Interviewer: The target is a bacterial polymerase beta nucleotidyltransferase domain-containing protein: MGPGFSTQLLDGVLERERAEREGRRIQLIKKVFAAIARLAQEILFEEAYLFGSIVKTQRFSKGSDVDIGFVGLRDEDFFKAMSFISREIGVEVDVIQLEGHRLEARVKREGLKWKRKV

The starting design is an antibody Fv: VH: QVQLVQSGAEVKKPGASVKVSCKAFGYTFTSYGIHWVRQAPGQGLEWVGWIYPKYDYTKYAQKFQGRVTMTRDTSISTAYMELSRLRSDDTAVYYCARNGSRKDYGVMGVWGQGTMVTVSS VL: DIQMTQSPSSVSASVGDRVTIACRASQDISNGLNWYQQRPGKAPQLLIYAASNLQSGVPSRFSGSGSGTDFTLTINSLQPEDFATYYCQQSNSIPLTFGGGTKLEIK

Structure prediction before any mutation:
Amino acid sequence: MGPGFSTQLLDGVLERERAEREGRRIQLIKKVFAAIARLAQEILFEEAYLFGSIVKTQRFSKGSDVDIGFVGLRDEDFFKAMSFISREIGVEVDVIQLEGHRLEARVKREGLKWKRKV
Amino acid sequence: QVQLVQSGAEVKKPGASVKVSCKAFGYTFTSYGIHWVRQAPGQGLEWVGWIYPKYDYTKYAQKFQGRVTMTRDTSISTAYMELSRLRSDDTAVYYCARNGSRKDYGVMGVWGQGTMVTVSS
Amino acid sequence: DIQMTQSPSSVSASVGDRVTIACRASQDISNGLNWYQQRPGKAPQLLIYAASNLQSGVPSRFSGSGSGTDFTLTINSLQPEDFATYYCQQSNSIPLTFGGGTKLEIK
Repeated sequence: MGPGFSTQLLDGVLERERAEREGRRIQLIKKVFAAIARLAQEILFEEAYLFGSIVKTQRFSKGSDVDIGFVGLRDEDFFKAMSFISREIGVEVDVIQLEGHRLEARVKREGLKWKRKV
Repeated sequence: QVQLVQSGAEVKKPGASVKVSCKAFGYTFTSYGIHWVRQAPGQGLEWVGWIYPKYDYTKYAQKFQGRVTMTRDTSISTAYMELSRLRSDDTAVYYCARNGSRKDYGVMGVWGQGTMVTVSS
Repeated sequence: DIQMTQSPSSVSASVGDRVTIACRASQDISNGLNWYQQRPGKAPQLLIYAASNLQSGVPSRFSGSGSGTDFTLTINSLQPEDFATYYCQQSNSIPLTFGGGTKLEIK
């Protein structure tokens, strides 16, 4: 019953916690995409991307923000978009407009693109 | 205790620039936006713009576009508003204000004490 | 830009009175309407957000109502500290805009 047994139990607990955290992350991505789809019925924008910790395996934790980048979101709708999505998903949301932003290329390369249903 | 502390009063001549500071206390500076609002003597409130310190991301009222620059220094939890090419009708108290909560982005929940900027020849 | 029209521009009232202040938006802002109190020589303070939600620490004699374009702030049983200027502000669209203010004075 030495250290090897204790290590196996700890490893099992850690693996279960990782799987649960990953499941919560994936479910939240689905909620965010559904919220973006509902937002698209009320305001105009061309594209939306999730980025930051939400799109990285094992990087999203309790208290993390959801980061969203928009293309074509009008300045007048900026606060409405943030408030709508945050209210819908119950998690704090950071929004940026990607056009000319220093993160634009990185977000478009590394982010998860929302697909508009046609 | 959440608090915003602004720099002292300024007297400027027309054509000059002014830079007002807003130092934040008692919260995570990068997690909330900062609005700037001005009030001319005996007049109402006018929104100048907003900065989100996490991304150094700004929105300005179109009236001020081209004359205002909002910046921040996250190492000292301080936001700045610079207004250039000053004219006499820029005479006002300038307030900084933090979002009420992260879900209430257009709500101004915590206000600085204000900075009087006087523009006179 | 969304124009915010407050009425009246001033009101004279006595301690214990009930006062109602109106705010109208030039277009539908849903519930994106906030109320601020400004005492003489002081910064504004948030009273009510999202049309009807009372900010923490604000007395229950303050209430807000309305949606769309027509909103009201009601102060029941005025107290001496309530004599101030009140502003509505829409948070639905940039630029954020304020009403012209309502000065509440002691009669």

How does it sit on the target?

Designer: All the structures and binding outcomes here come from computation, and none is measured. H: and L: mark the antibody's heavy and light chains, target residues have no prefix, and each chain is numbered sequentially.

H:H35, H:W50, H:Y105, L:I94 and L:L96 gather around F79, which lies on a target helix beside F78. CDR-H2 also reaches an acidic patch, where H:K54 forms salt bridges with D65, D67 and D94. CDR-L3 hydrogen-bonds to the backbone of E76.

Interviewer: With that as the parent sequence, what does H:Y55F do?

Designer: Predicted binding is about the same, so the parent sequence stays. This CDR-H2 tyrosine lies against F51, D94, I96 and L103 and hydrogen-bonds to D67. Phenylalanine, lacking the hydroxyl, keeps only D94 and I96, which suggests the hydrogen bond adds little.

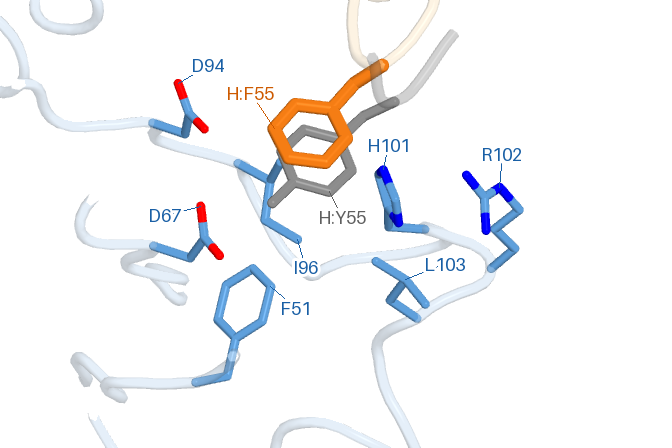
H:Y55F near F51, D67, D94 and I96, with the old side chain gray, the new one orange and target residues blue. These views use one predicted model apiece and draw its polar contacts as dashes; the discussion ignores those that don't recur across predictions.

Interviewer: And H:Y52K, in the same loop?

Designer: That variant is predicted to bind more tightly and becomes the parent sequence. Tyrosine touches D94 and hydrogen-bonds to it, whereas lysine forms a salt bridge. A positive charge probably suits this acidic patch better than a neutral ring.

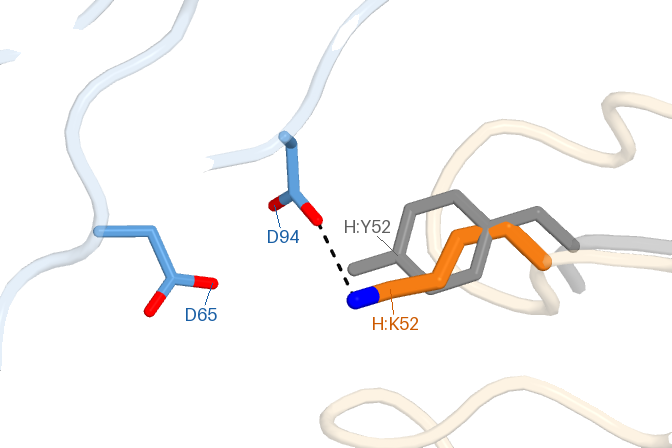
H:Y52K beside target residues D65 and D94.

Interviewer: What about L:L96W in CDR-L3?

Designer: It comes out level in the prediction, and leucine stays. Either side chain rests on F79. With tryptophan, H:K59 gains contact with F79 while H:H35 loses it, so the extra bulk seems only to redistribute the packing.

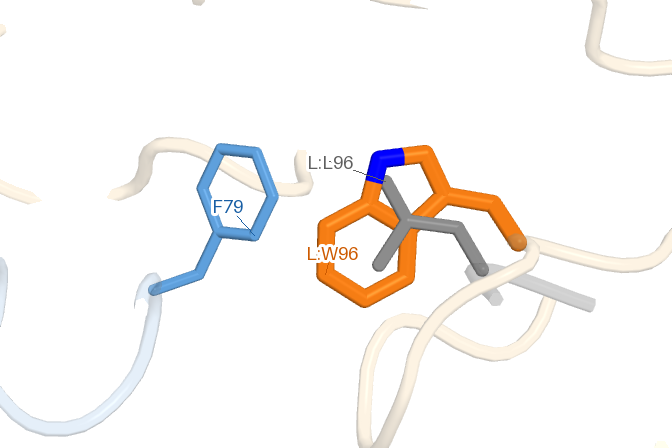
L:L96W beside target residue F79.

Interviewer: How does H:Y57T fare?

Designer: It outperforms the parent sequence in silico and is carried forward. This CDR-H2 tyrosine lies against F78, I96 and H101 and hydrogen-bonds to Q97, while threonine only grazes F78, V95 and I96. Framework residue H:W47 now reaches F79. The smaller side chain may let the interface settle, but the contacts alone don't explain the gain.

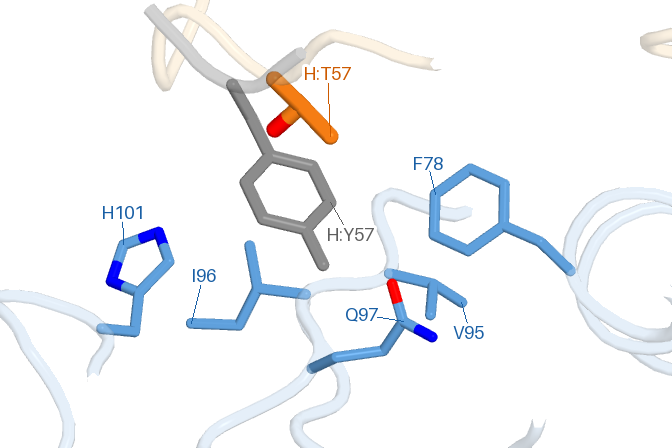
H:Y57T among target residues F78, V95, I96, Q97 and H101.

Interviewer: What happens with H:Y55Q?

Designer: The modelled interaction is about as strong as before, so tyrosine remains. Glutamine hydrogen-bonds to D94 but gives up the ring's contacts with F51, D67, I96 and L103, and H:K54 loses its bridge to D67. Apparently this position can do without an aromatic ring.

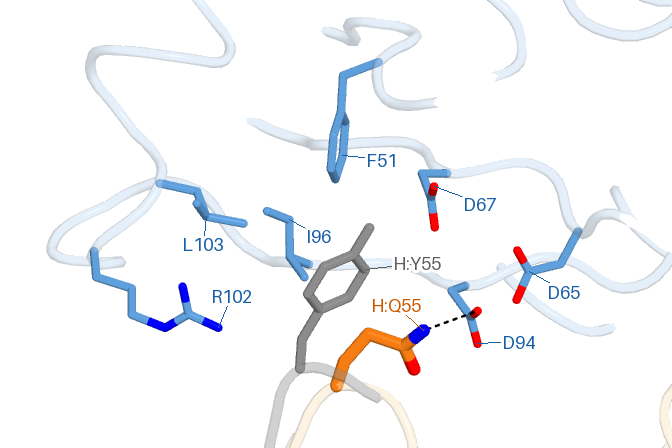
H:Y55Q with target residues F51, D67, D94, I96 and L103.

Interviewer: And H:W50M+H:Y55M together?

Designer: That variant is expected to be a far weaker binder and is dropped. In CDR-H2, H:W50 spans F78, F79 and M82, but methionine reaches only F79. H:M55 keeps F51, D67 and D94 while losing I96 and L103. Since H:Y55 tolerates other replacements, I suspect the reduced cover over the helix, though neither mutation appears alone.

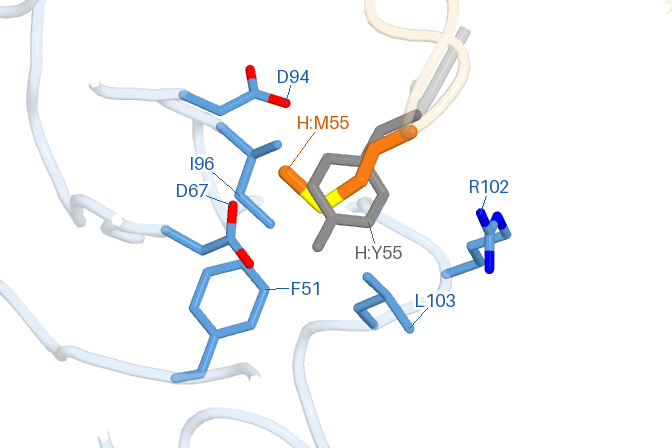
H:Y55M near target residues F51, D67, D94, I96 and L103.

Interviewer: What comes of H:K59Y+L:S91F?

Designer: It falls far behind in the prediction, and neither mutation is kept. In CDR-H2, tyrosine preserves lysine's contact with F78 and hydrogen bond to Q97, but touches D75 without a salt bridge. In CDR-L3, serine and phenylalanine both merely brush F79. Lost charge pairing or crowding by the new rings could contribute, but the contacts don't settle the cause.

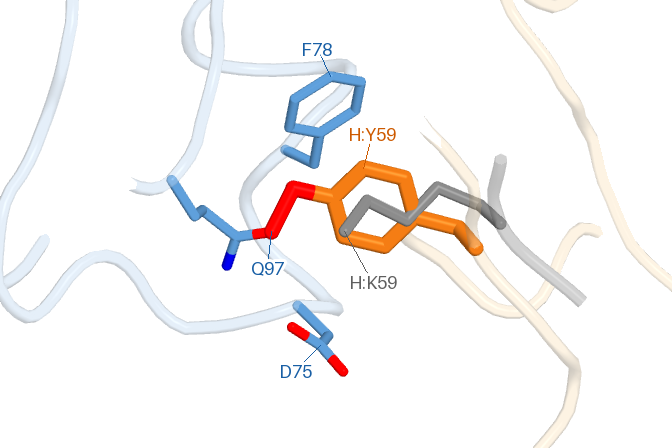
H:K59Y beside target residues D75, F78 and Q97.

Interviewer: What about H:K59F by itself?

Designer: It performs much like the parent sequence in silico, so lysine stays. Phenylalanine lies against D75, F78 and Q97 with neither the salt bridge nor the hydrogen bond. Losing the charge is therefore unlikely to explain the previous variant, leaving the tyrosine hydroxyl, L:S91F or the combination under suspicion.

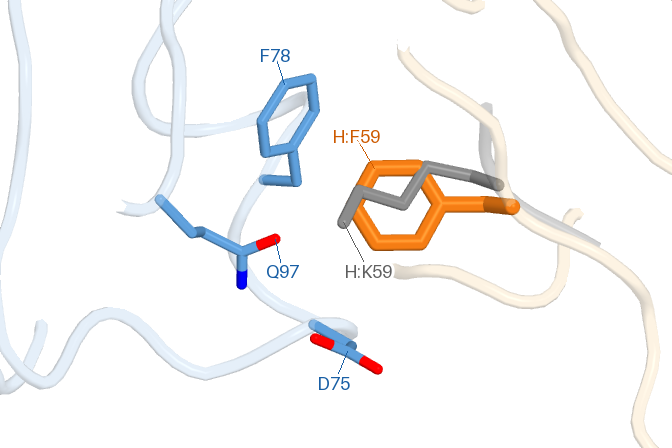
H:K59F with target residues D75, F78 and Q97.

Interviewer: How does L:S93K compare?

Designer: Expected binding hardly changes, and the mutation is set aside. This CDR-L3 serine hydrogen-bonds to the E76 backbone. Lysine instead forms salt bridges with E76 and D77, but also approaches the target's positive R74, which may offset the attraction.

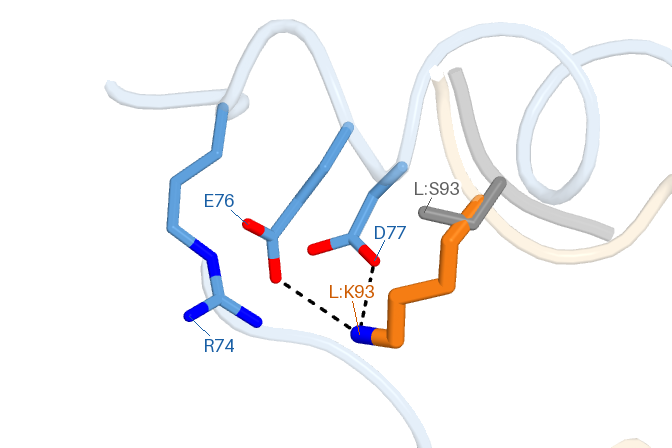
L:S93K near target residues R74, E76 and D77.

Interviewer: And H:G106F in CDR-H3?

Designer: The modelled interaction gets weaker, so glycine is retained. Glycine scarcely meets F79, whereas phenylalanine presses against F79 and S83. However, H:H35 and H:W47 lose F79, and H:K54 loses its bridge to D94. The added ring may displace neighbours that already fit well.

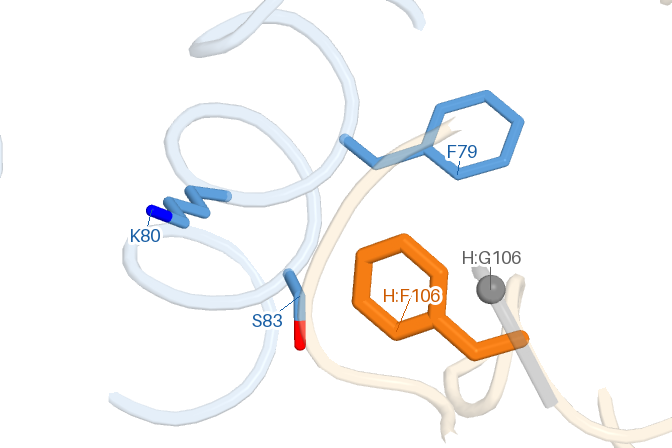
H:G106F beside target residues F79, K80 and S83.

Interviewer: What does L:S93N do?

Designer: It ties with the parent sequence in the prediction and is not adopted. Asparagine loses serine's bond to the E76 backbone and only skims E76 and D77. Taken with the lysine variant, this suggests the side chain matters little.

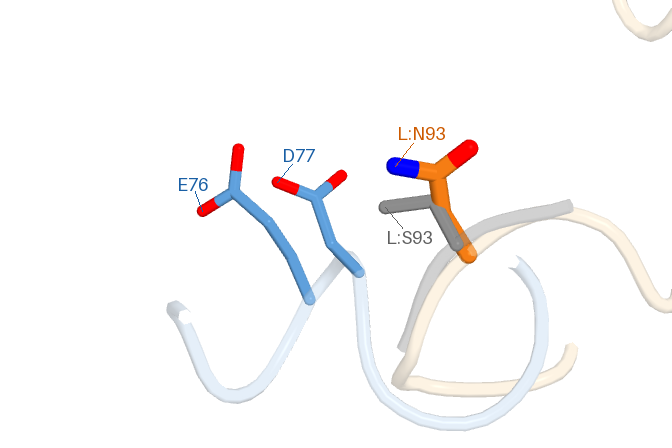
L:S93N near target residues E76 and D77.

Interviewer: How about H:W50F?

Designer: It is predicted to bind about equally well, and tryptophan stays. Phenylalanine covers the same F78, F79 and M82. A smaller aromatic ring thus seems sufficient for this hydrophobic surface, which the methionine in the earlier pair covers only partly.

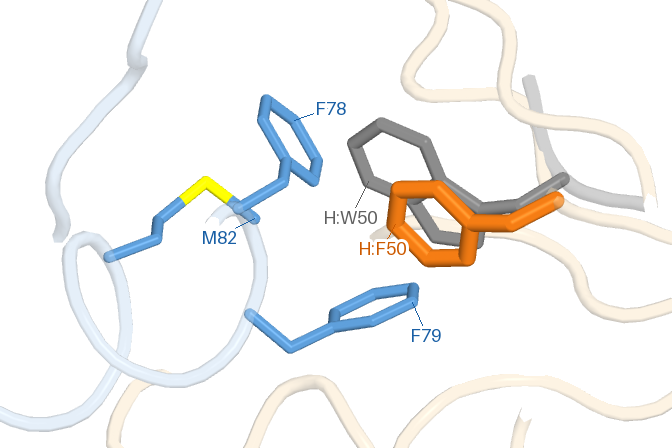
H:W50F with target residues F78, F79 and M82.

Interviewer: What happens with H:V107G+L:G32M?

Designer: This variant comes out far ahead in the prediction and becomes the parent sequence. In CDR-L1, glycine has no lasting target contact, while methionine rests against K80, plausibly along its hydrocarbon stem. Neither H:V107 nor its replacement steadily touches the target, but glycine may let CDR-H3 adjust: H:R102 gains contact with S86 and G90. Some polar contacts go, including the salt bridge from H:D104 to R87. Because the mutations arrive together, neither can take the credit alone.

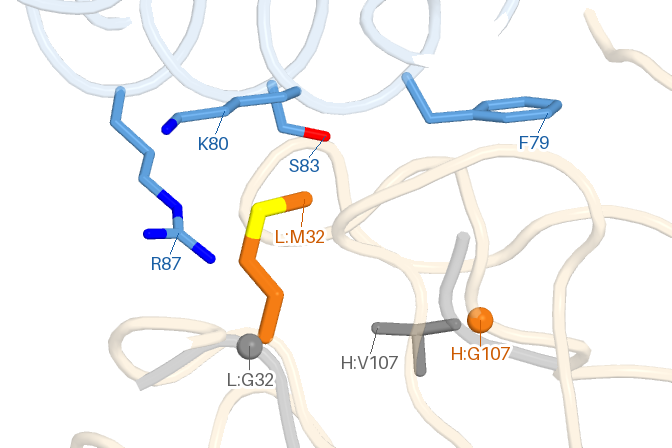
H:V107G+L:G32M with target residues F79, K80, S83 and R87.

Interviewer: And H:Y105R+L:I94L?

Designer: It is predicted to bind more weakly, so the parent sequence stands. In CDR-H3, H:Y105 lies along F79, M82, S83 and S86, with hydrogen bonds that include S86, E92 and the V93 backbone. Arginine forms a salt bridge with E92 and still meets S83 and S86, but loses F79, M82 and V93. In CDR-L3, leucine keeps isoleucine's backbone bond to E76 and contact with F79, but loses D75. The missing ring is a plausible cause, though the pair doesn't isolate it.

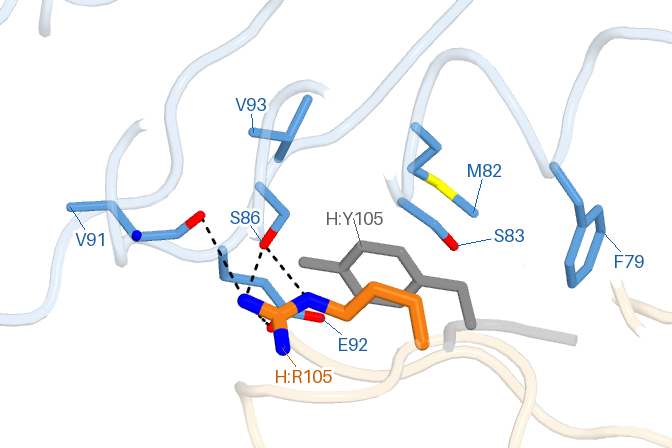
H:Y105R among target residues F79, M82, S83, S86, E92 and V93.

Interviewer: Which design ranks highest overall?

Designer: The one carrying H:Y52K+H:Y57T+H:V107G+L:G32M. It is expected to be a far stronger binder than the starting design, and its interface is modelled with confidence. Its sequence is: VH: QVQLVQSGAEVKKPGASVKVSCKAFGYTFTSYGIHWVRQAPGQGLEWVGWIKPKYDTTKYAQKFQGRVTMTRDTSISTAYMELSRLRSDDTAVYYCARNGSRKDYGGMGVWGQGTMVTVSS VL: DIQMTQSPSSVSASVGDRVTIACRASQDISNMLNWYQQRPGKAPQLLIYAASNLQSGVPSRFSGSGSGTDFTLTINSLQPEDFATYYCQQSNSIPLTFGGGTKLEIK

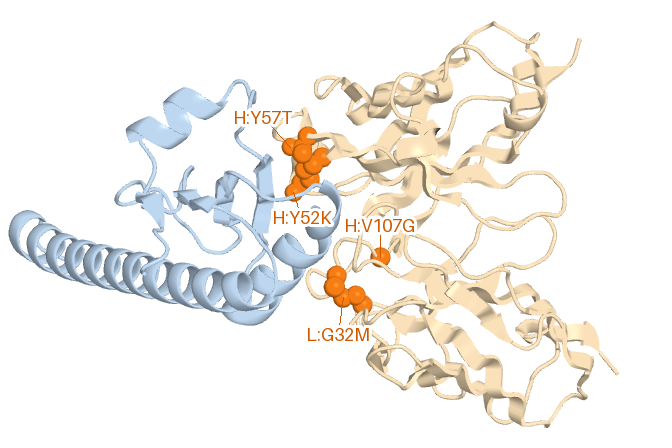
The whole final complex, with the target pale blue, the binder pale orange and side chains that differ from the start as orange spheres.

Interviewer: So what does this target want from a binder?

Designer: The predictions favor hydrophobic cover over F78, F79 and M82, with an aromatic ring at H:50, probably tyrosine at H:105, and nonpolar side chains at L:94 and L:96. Opposite D65, D67 and D94, they favor positive charge, with lysine at H:52 joining H:K54. They prefer threonine to tyrosine at H:57, and methionine at L:32 paired with glycine at H:107.

H:55, H:59 and L:93 tolerate the single replacements seen here, without predicted gain. The changes to avoid are a bulky ring at H:106 and the combinations H:W50M+H:Y55M, H:K59Y+L:S91F and H:Y105R+L:I94L. Around F79, the predictions favor preserving the existing packing over adding more rings.